The target is the tellurite resistance protein TerB from Aestuariispira.

Target sequence: MLMELVDDLRLALERLKHRPFLEAAMATAALVAHSDGVVRLSERTRLDDILETLDLLKIYDVHDAVDLFNRYVDRLETDGGAAVEDALNDIARVSENPEEADLLVRVGMAISCADGDFEEGERRILKQICLTLHLPSENYLVAACSR

Starting binder: SRRRYFKALAIAFGLIFIYAFAEAAGVVNAEEQFDKAEFQIVEAMKDDEDGTVKITFEFEDKDGTTYYLDYDANDNTIRLSVREEDEENQ

Folding the sequences together gives this model.
Amino acid sequence: MLMELVDDLRLALERLKHRPFLEAAMATAALVAHSDGVVRLSERTRLDDILETLDLLKIYDVHDAVDLFNRYVDRLETDGGAAVEDALNDIARVSENPEEADLLVRVGMAISCADGDFEEGERRILKQICLTLHLPSENYLVAACSR
Amino acid sequence: SRRRYFKALAIAFGLIFIYAFAEAAGVVNAEEQFDKAEFQIVEAMKDDEDGTVKITFEFEDKDGTTYYLDYDANDNTIRLSVREEDEENQ
């Protein structure tokens, strides 16, 4: 029972490891996390330390995900609107998979809500992500974060 | 707070893992259970100042087996346990 569940979990996670989804997920997280703020190097170092713990499961390549995230953030800090366009283009690669697209928007919404007030910048970027994924933003943004 | 980026990564990994788990385990009412887990993560992270969020999720599969996922957002770890002594309803 438990060993069979671990094998099934590994197979399901391997399906989510395909490169376009991993890139889209990290691009989504970076766009939303960056939309209202300035990134500091000390926070990046801390994030690397936290993500090392997932190696215990060996199910998801945490180092690749962190590297992708950091690269999207670095480009957003240096290239502005061009970096946003490139990130949205990478997100668009999963637009034909409705389950992955729905999960990406939910990830972005959760990040925005956890940050508190659902700021105008976060709302704008989430609308762009929904448009890119061919999803109706009103279905996701109407359930605004509670305080 | 300067914790925005590690919160973003923790939330992303937590939701992705729970999504994959619900599929693999054959969780009853998977969409509703995912919505509940998402809400719990968001509410816990919203007030987190010290990176000490720990949540236990409880899921049931179609056979009545109960699974517990112990999520630690600070360490970004998920530990699975199962109740092997679950009994059938009377």
């Amino acid at each position: 029972m438990l060993m069979e569940l671990v094998d099934d979990l590994r197979l399901a996670l391997e399906r989510l490891k395909h490169r376009p989804f991993l890139e889209a997920a990290m691009a989504t997280a970076a766009l939303v996390a960056h939309s209202d703020g300035v990134v500091r190097l000390s926070e990046r170092t801390r994030l690397d330390d936290i993500l090392e713990t997932l190696d215990l499961l060996k199910i998801y390549d945490v180092h690749d995900a962190v590297d992708l995230f950091n690269r999207y953030v670095d480009r957003l800090e240096t290239d502005g609107g061009a970096a946003v366009e490139d990130a949205l283009n990478d997100i668009a690669r999963v637009s034909e998979n409705p389950e992955e697209a729905d999960l990406l928007v939910r990830v972005g919404m959760a990040i925005s809500c956890a940050d508190g007030d659902f700021e105008e910048g976060e709302r704008r970027i989430l609308k762009q992500i929904c448009l890119t994924l061919h999803l109706p933003s009103e279905n996701y943004l109407v359930a605004a974060c509670s305080r | 707070s300067r914790r925005r980026y590690f919160k973003a990564l923790a939330i992303a990994f937590g939701l992705i893992f729970i999504y994959a788990f619900a599929e693999a385990a054959g969780v009853v009412n998977a969409e509703e259970q995912f919505d509940k887990a998402e809400f719990q993560i968001v509410e816990a992270m919203k007030d987190d100042e010290d990176g000490t969020v720990k949540i236990t999720f409880e899921f049931e599969d179609k056979d009545g087996t109960t699974y517990y996922l112990d999520y630690d957002a600070n360490d970004n770890t998920i530990r699975l346990s199962v109740r092997e002594e679950d009994e059938e309803n009377q």

All structures and outcomes here are computed predictions, and none has been tested by experiment.

## Trial 1: Y5Q, A20T, R79P

Are the binder mutations Y5Q, A20T and R79P together likely to harm binding? Yes, the variant is predicted to be far worse than the incumbent (the best design so far, here the starting binder).

On the binder's first helix, Y5 rests against target A33, V39, F69 and V73 and hydrogen-bonds to H34, while A20 meets target L13. R79, on the third strand, has no lasting contact. The variant cannot be placed reliably. Losing the aromatic ring or putting proline in a strand could each be responsible.

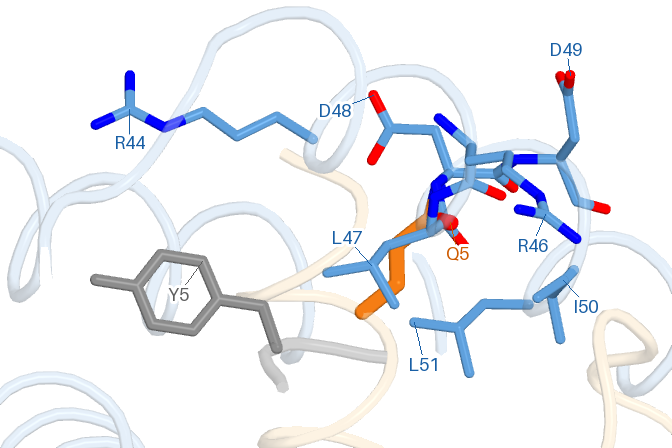
Y5Q laid onto the earlier pose near target R46, L47 and I50, with the old side chain gray, the new one orange and target residues blue. In every panel, a dashed line is a polar contact in that particular model; the text follows the consensus of the predictions, so the two can differ.

## Trial 2: K46Y

What is the predicted effect of K46Y on binding? Negative, and strongly so.

K46, on the binder's second helix, lies against target A114. With tyrosine there, no dependable complex emerges. A rigid ring may fit poorly where a slender, flexible lysine sits.

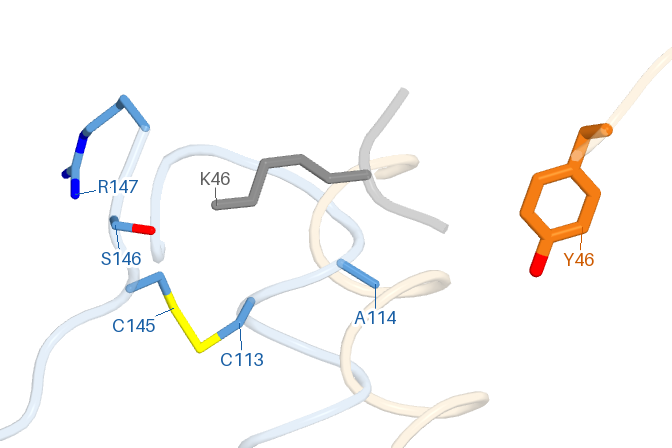
K46Y laid onto the earlier pose beside target C113 and A114.

## Trial 3: L80F

What is the likely effect of L80F? A large predicted loss in binding.

L80, on the binder's third strand, contacts target L2 and L5. Phenylalanine keeps the hydrophobic character but changes the shape, and the binder's position becomes uncertain. The contacts do not explain so large a loss in this background.

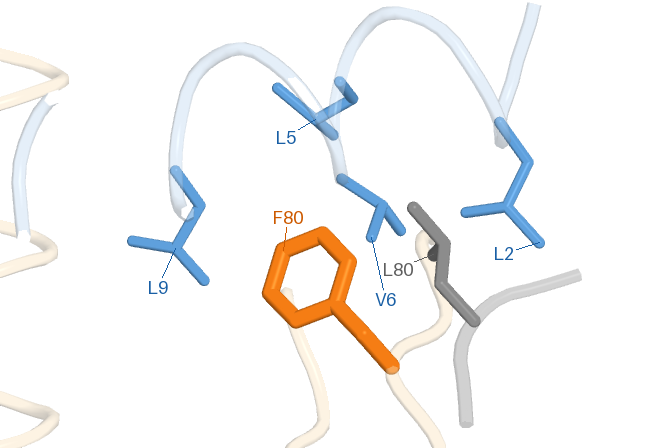
L80F with target L2, L5 and L9.

## Trial 4: R4K, L9N, E43R

Do R4K, L9N and E43R give better predicted affinity than the incumbent has? No, far poorer.

The binder's R4 hydrogen-bonds to the backbone of target A33 and forms a salt bridge with D115. Binder L9 nestles among target L47, L51 and F69, while E43, on the second helix, has no regular partner. The variant finds no reliable placement. Burying a polar asparagine is a plausible cause, though it is not tested alone.

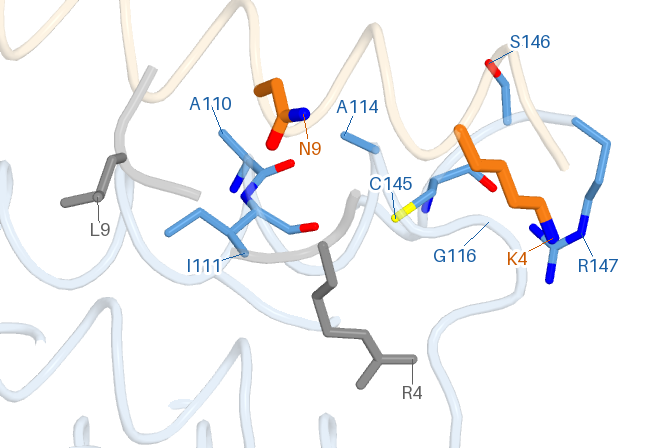
R4K and L9N laid onto the earlier pose, with target I111, A114 and G116.

## Trial 5: A8W, Y19K, N76Y

Is complex formation predicted to be favoured or disfavoured by A8W, Y19K and N76Y? Heavily disfavoured.

On the binder's first helix, A8 sits against target I111, and Y19 touches target L16 and L103 and hydrogen-bonds to E99. The binder's loop residue N76 meets target I50 and L54. No convincing complex forms. Tryptophan may overfill the alanine's space, or lysine may replace the ring poorly.

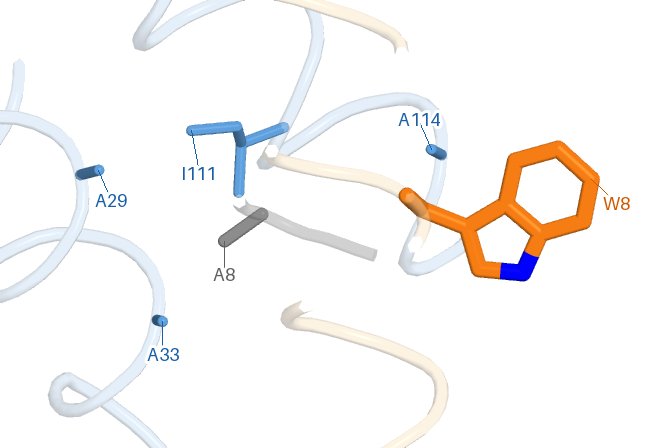
A8W laid onto the earlier pose among target A29, A33, I111 and A114.

## Trial 6: N76V

Is it fair to say that the N76V variant is predicted to outperform the incumbent? Yes, it does better and becomes the incumbent.

Valine keeps this loop's contacts with target I50 and L54, although binder Y5 loses touch with target V39. In this arrangement, a small nonpolar side chain probably suits those hydrophobic neighbours better than an amide does.

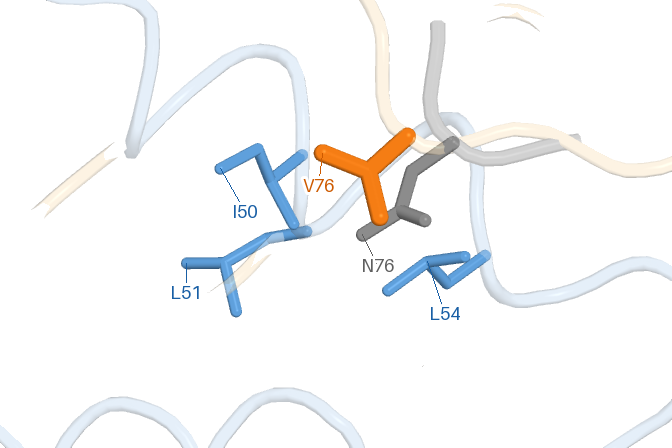
N76V beside target I50, L51 and L54.

## Trial 7: Y19L, A24D, F34K

Are Y19L, A24D and F34K likely to harm binding? Yes, the predicted harm is large.

Binder Y19 leans on target L103, A24 on target D8 and L9, and F34, from the second helix, on target L103 and R106. The variant's placement is unresolved. Both new charges land beside like charges, aspartate by D8 and lysine by R106, so repulsion may contribute.

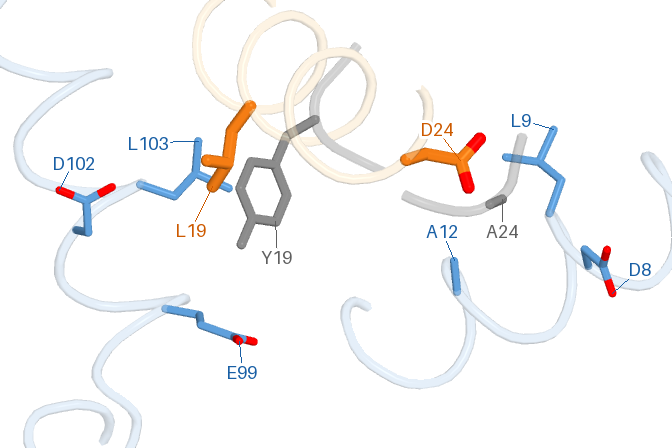
A24D and Y19L laid onto the earlier pose, with target D8, L9, E99 and L103.

## Trial 8: R2K, R3W, Y19L

How are R2K, R3W and Y19L predicted to affect binding? Negatively, by a wide margin.

Near the binder's N-terminus, R2 touches target T45 and R3 has no consistent partner, while Y19 again starts against target L103. No trustworthy complex results. Sharing Y19L with the previous trial hints that the tyrosine matters, but neither trial isolates it.

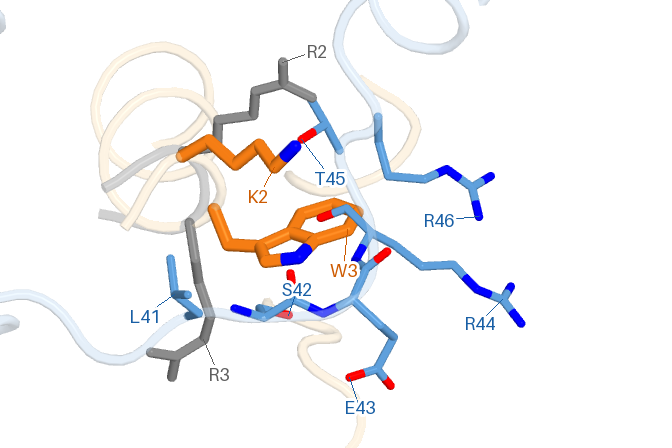
R2K and R3W laid onto the earlier pose near target E43, T45 and R46.

## Trial 9: F34Y, V76A, L80F

What is the likely effect of F34Y, V76A and L80F? A steep drop in predicted binding.

Binder F34 contacts target L103 and R106, V76 contacts target I50 and L54, and L80 now only grazes target L5. The variant has no well-defined position. Alanine offers less hydrophobic surface and tyrosine adds a hydroxyl near a leucine, but neither effect can be separated from L80F.

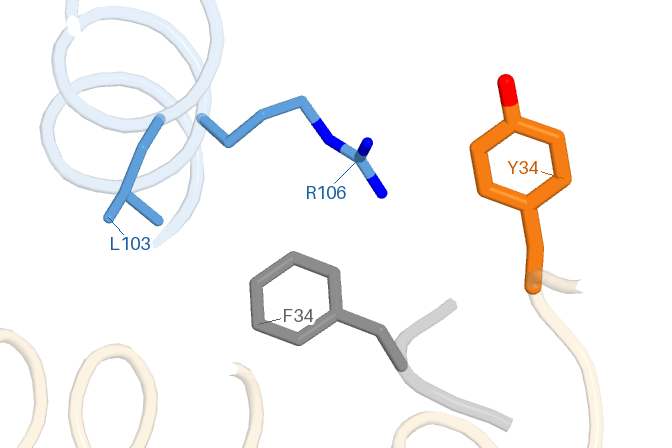
F34Y laid onto the earlier pose beside target L103 and R106.

## Trial 10: M45L, V76N, L80F

Do M45L, V76N and L80F give better predicted affinity than the incumbent has? Yes, and this variant takes over, with position 76 back to asparagine.

On the binder's second helix, L45 brushes target A114 as the methionine did. N76 meets target D49 instead of I50 and L54, and F80 lightly touches target L54 instead of L5. Elsewhere, binder F17 gains target L54 and binder E31 forms a salt bridge with target R106. Binder R4, F6 and T77 lose contact with target D36, I50 and T53, respectively.

The interface appears to rearrange, giving asparagine a polar neighbour. No mutation can be credited alone, and the effects at 76 and 80 seem to depend on context.

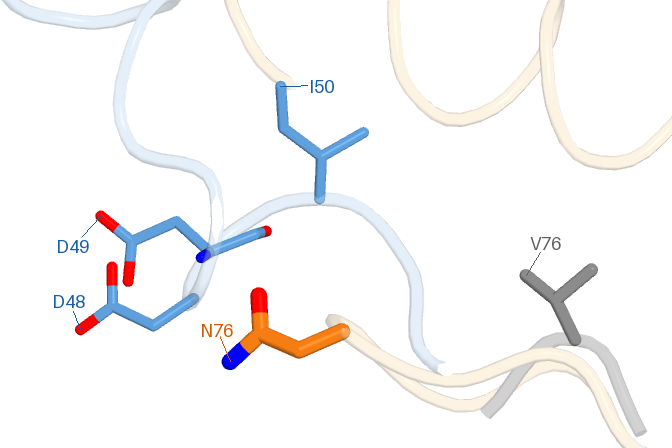
V76N, with the old binder laid onto the new pose, beside target D48, D49 and I50.

## Trial 11: S1W, F13Y, I78M

Do S1W, F13Y and I78M favour or disfavour the modelled complex? They disfavour it strongly.

The binder's first residue skims target V39 before and after. On the first helix, F13 contacts target L51, Y60 and A65, and on the third strand I78 contacts target L51, but neither replacement holds a contact. Binder F17 also loses target L13 and L54, and binder Y19 its hydrogen bond to target E99. New contacts from binder F34 to target L103 and binder F80 to target L5 apparently do not compensate. The added hydroxyl at 13 may be unwelcome in this largely nonpolar site.

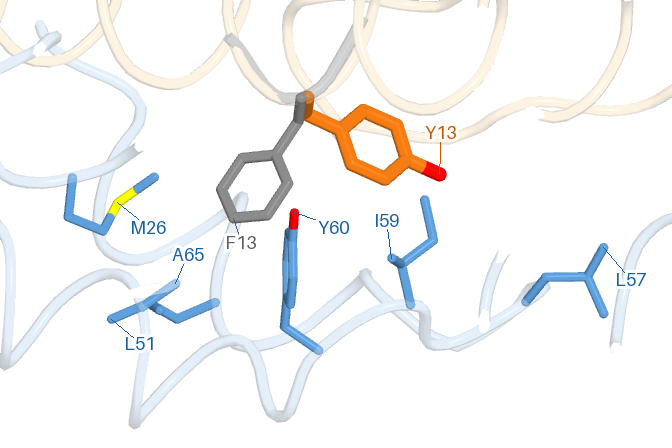
F13Y among target M26, L51, Y60 and A65.

## Trial 12: K46R, I78E, E84K

Is the variant with K46R, I78E and E84K expected to outperform the incumbent? No, it is predicted to fall far short.

Binder K46 lies on target A114 and I78 on target L51, while E84, further along the third strand, just reaches target M1 and L2. The variant cannot be positioned with confidence. A glutamate against leucine is a likely liability, though the other mutations may contribute.

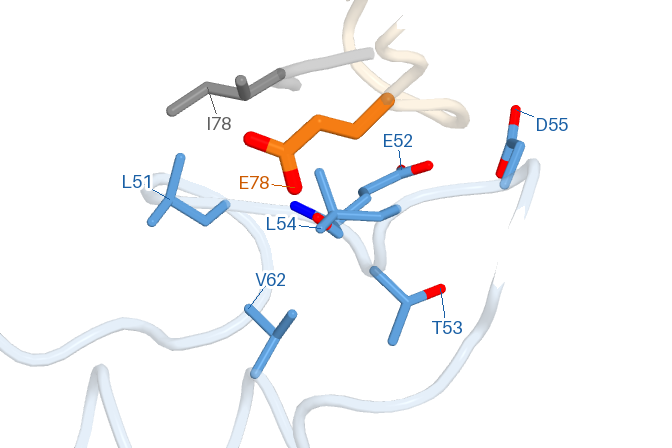
I78E laid onto the earlier pose near target L51, E52 and L54.

## Trial 13: K46F

Is K46F likely to harm binding? Yes, severely, according to the prediction.

The binder's lysine contacts target A114, and with phenylalanine no settled complex appears. Since tyrosine fares similarly, its hydroxyl is probably not the cause. Either ring bulk or loss of charge could be. Arginine keeps the charge, but is tried only alongside other mutations.

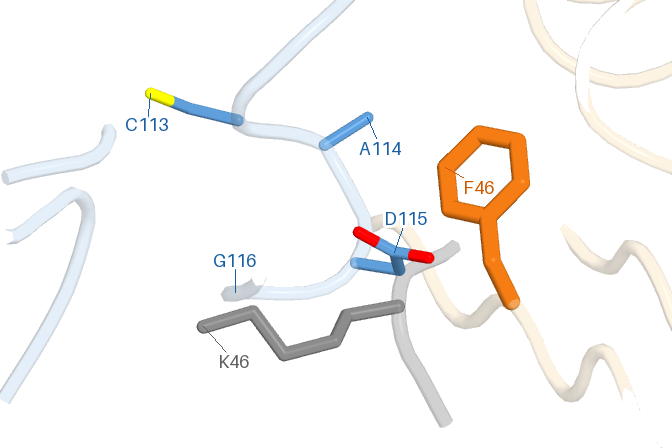
K46F beside target C113, A114 and D115.

## Trial 14: R2I, I11E, E84K

What is the predicted effect of R2I, I11E and E84K? Negative, and the loss is large.

Binder R2 now forms a salt bridge with target D49 while lying near the like-charged R44. On the same helix, I11 presses against target A110 and I111, and binder E84 grazes target M1 and L2. The variant's placement is unreliable. Burying a glutamate at 11 is a plausible cause, as is losing the salt bridge.

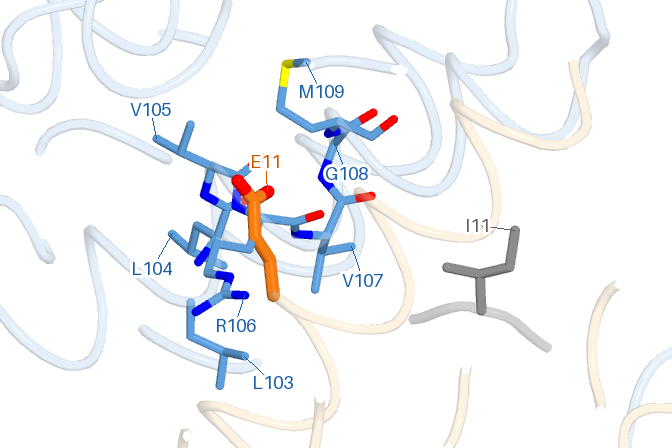
I11E laid onto the earlier pose near target L103, R106 and V107.

## Trial 15: D35S, N74S, T77S

What is the likely effect of D35S, N74S and T77S? A predicted gain in binding, so all three carry into the new incumbent.

On the binder's second helix, position 35 trades a salt bridge with target R106 for a hydrogen bond to it. Position 74, on the second strand, has no regular contact either way, and position 77 gives up a faint touch on target I50. With binder E31 and E38 also pairing with that arginine, serine might ease the crowding of negative charge. The contacts do not settle which mutation helps.

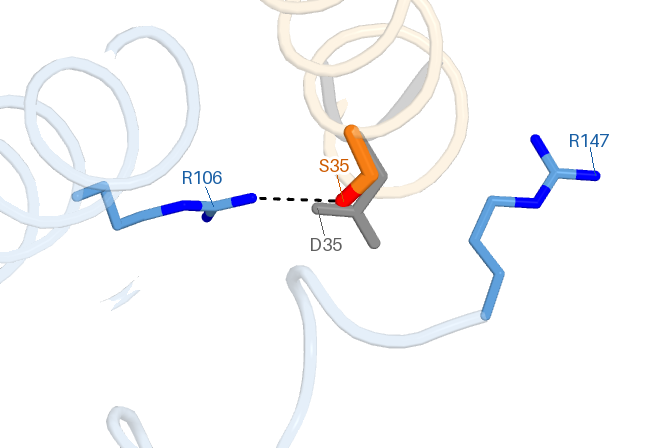
D35S with target R106 and R147.

## Trial 16: R4A, F13V, F34V

Do R4A, F13V and F34V give better predicted affinity than the incumbent has? No, much poorer.

Alanine at binder position 4 loses arginine's contact and backbone hydrogen bond with target A33, and its salt bridge with D36. Binder F13 rests on target Y60 and A65, whereas valine only brushes V62. At binder position 34, valine loses target R106. The shorter side chains probably cannot reach their partners, though each one's share of the loss is unknown.

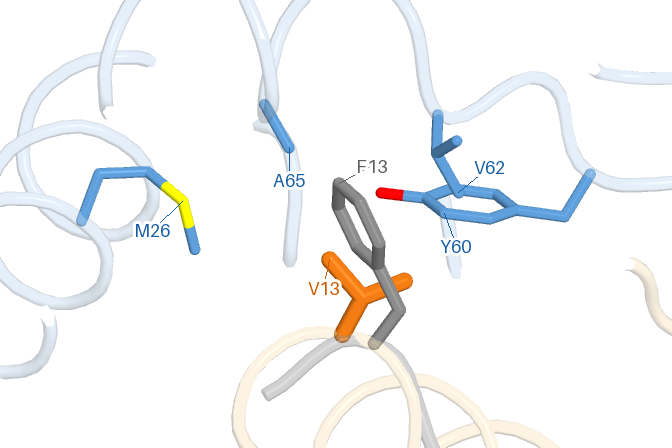
F13V among target M26, Y60, V62 and A65.

## What the target asks of a binder

The best design comes from trial 15 and is predicted to bind far better than the start, with a confidently modelled interface. It carries D35S, M45L, N74S, T77S and L80F.

Final binder: SRRRYFKALAIAFGLIFIYAFAEAAGVVNAEEQFSKAEFQIVEALKDDEDGTVKITFEFEDKDGTTYYLDYDASDNSIRFSVREEDEENQ

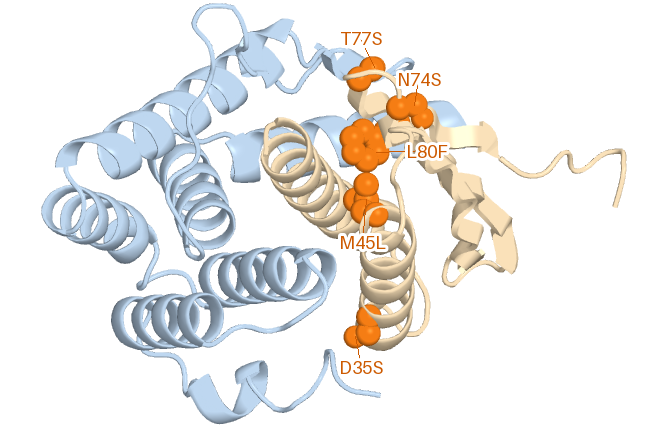
The final complex, with the target pale blue, the binder pale orange and side chains that differ from the start as orange spheres.

The predictions favour a largely hydrophobic first helix. Binder Y5, L9 and F13 cover the target surface around F69, M26, Y60 and A65. Binder A8, I11 and L15 meet target V107, A110 and I111, and binder I16, F17, A20, F21 and A24 line the target's leucine-rich N-terminal region. Polar anchors complete this helix: R4 to target A33 and D36, Y5 to target H34, Y19 to target E99, and E23 to target R15.

On the second helix, the favoured arrangement surrounds target R106 with acidic E31 and E38, a hydrogen-bonding S35 and aromatic F34. Binder V42 and K46 lie against target A114. Positions 76 and 80 depend on their surroundings and are best judged in combination.

The clearest thing to avoid is an aromatic ring at binder position 46. With less certainty, because these mutations come in groups, the predictions also disfavour polar or charged residues at 9, 11 and 78, bulk at 8, acid at 24, and replacing R4 or the aromatics at 5, 13, 19 and 34.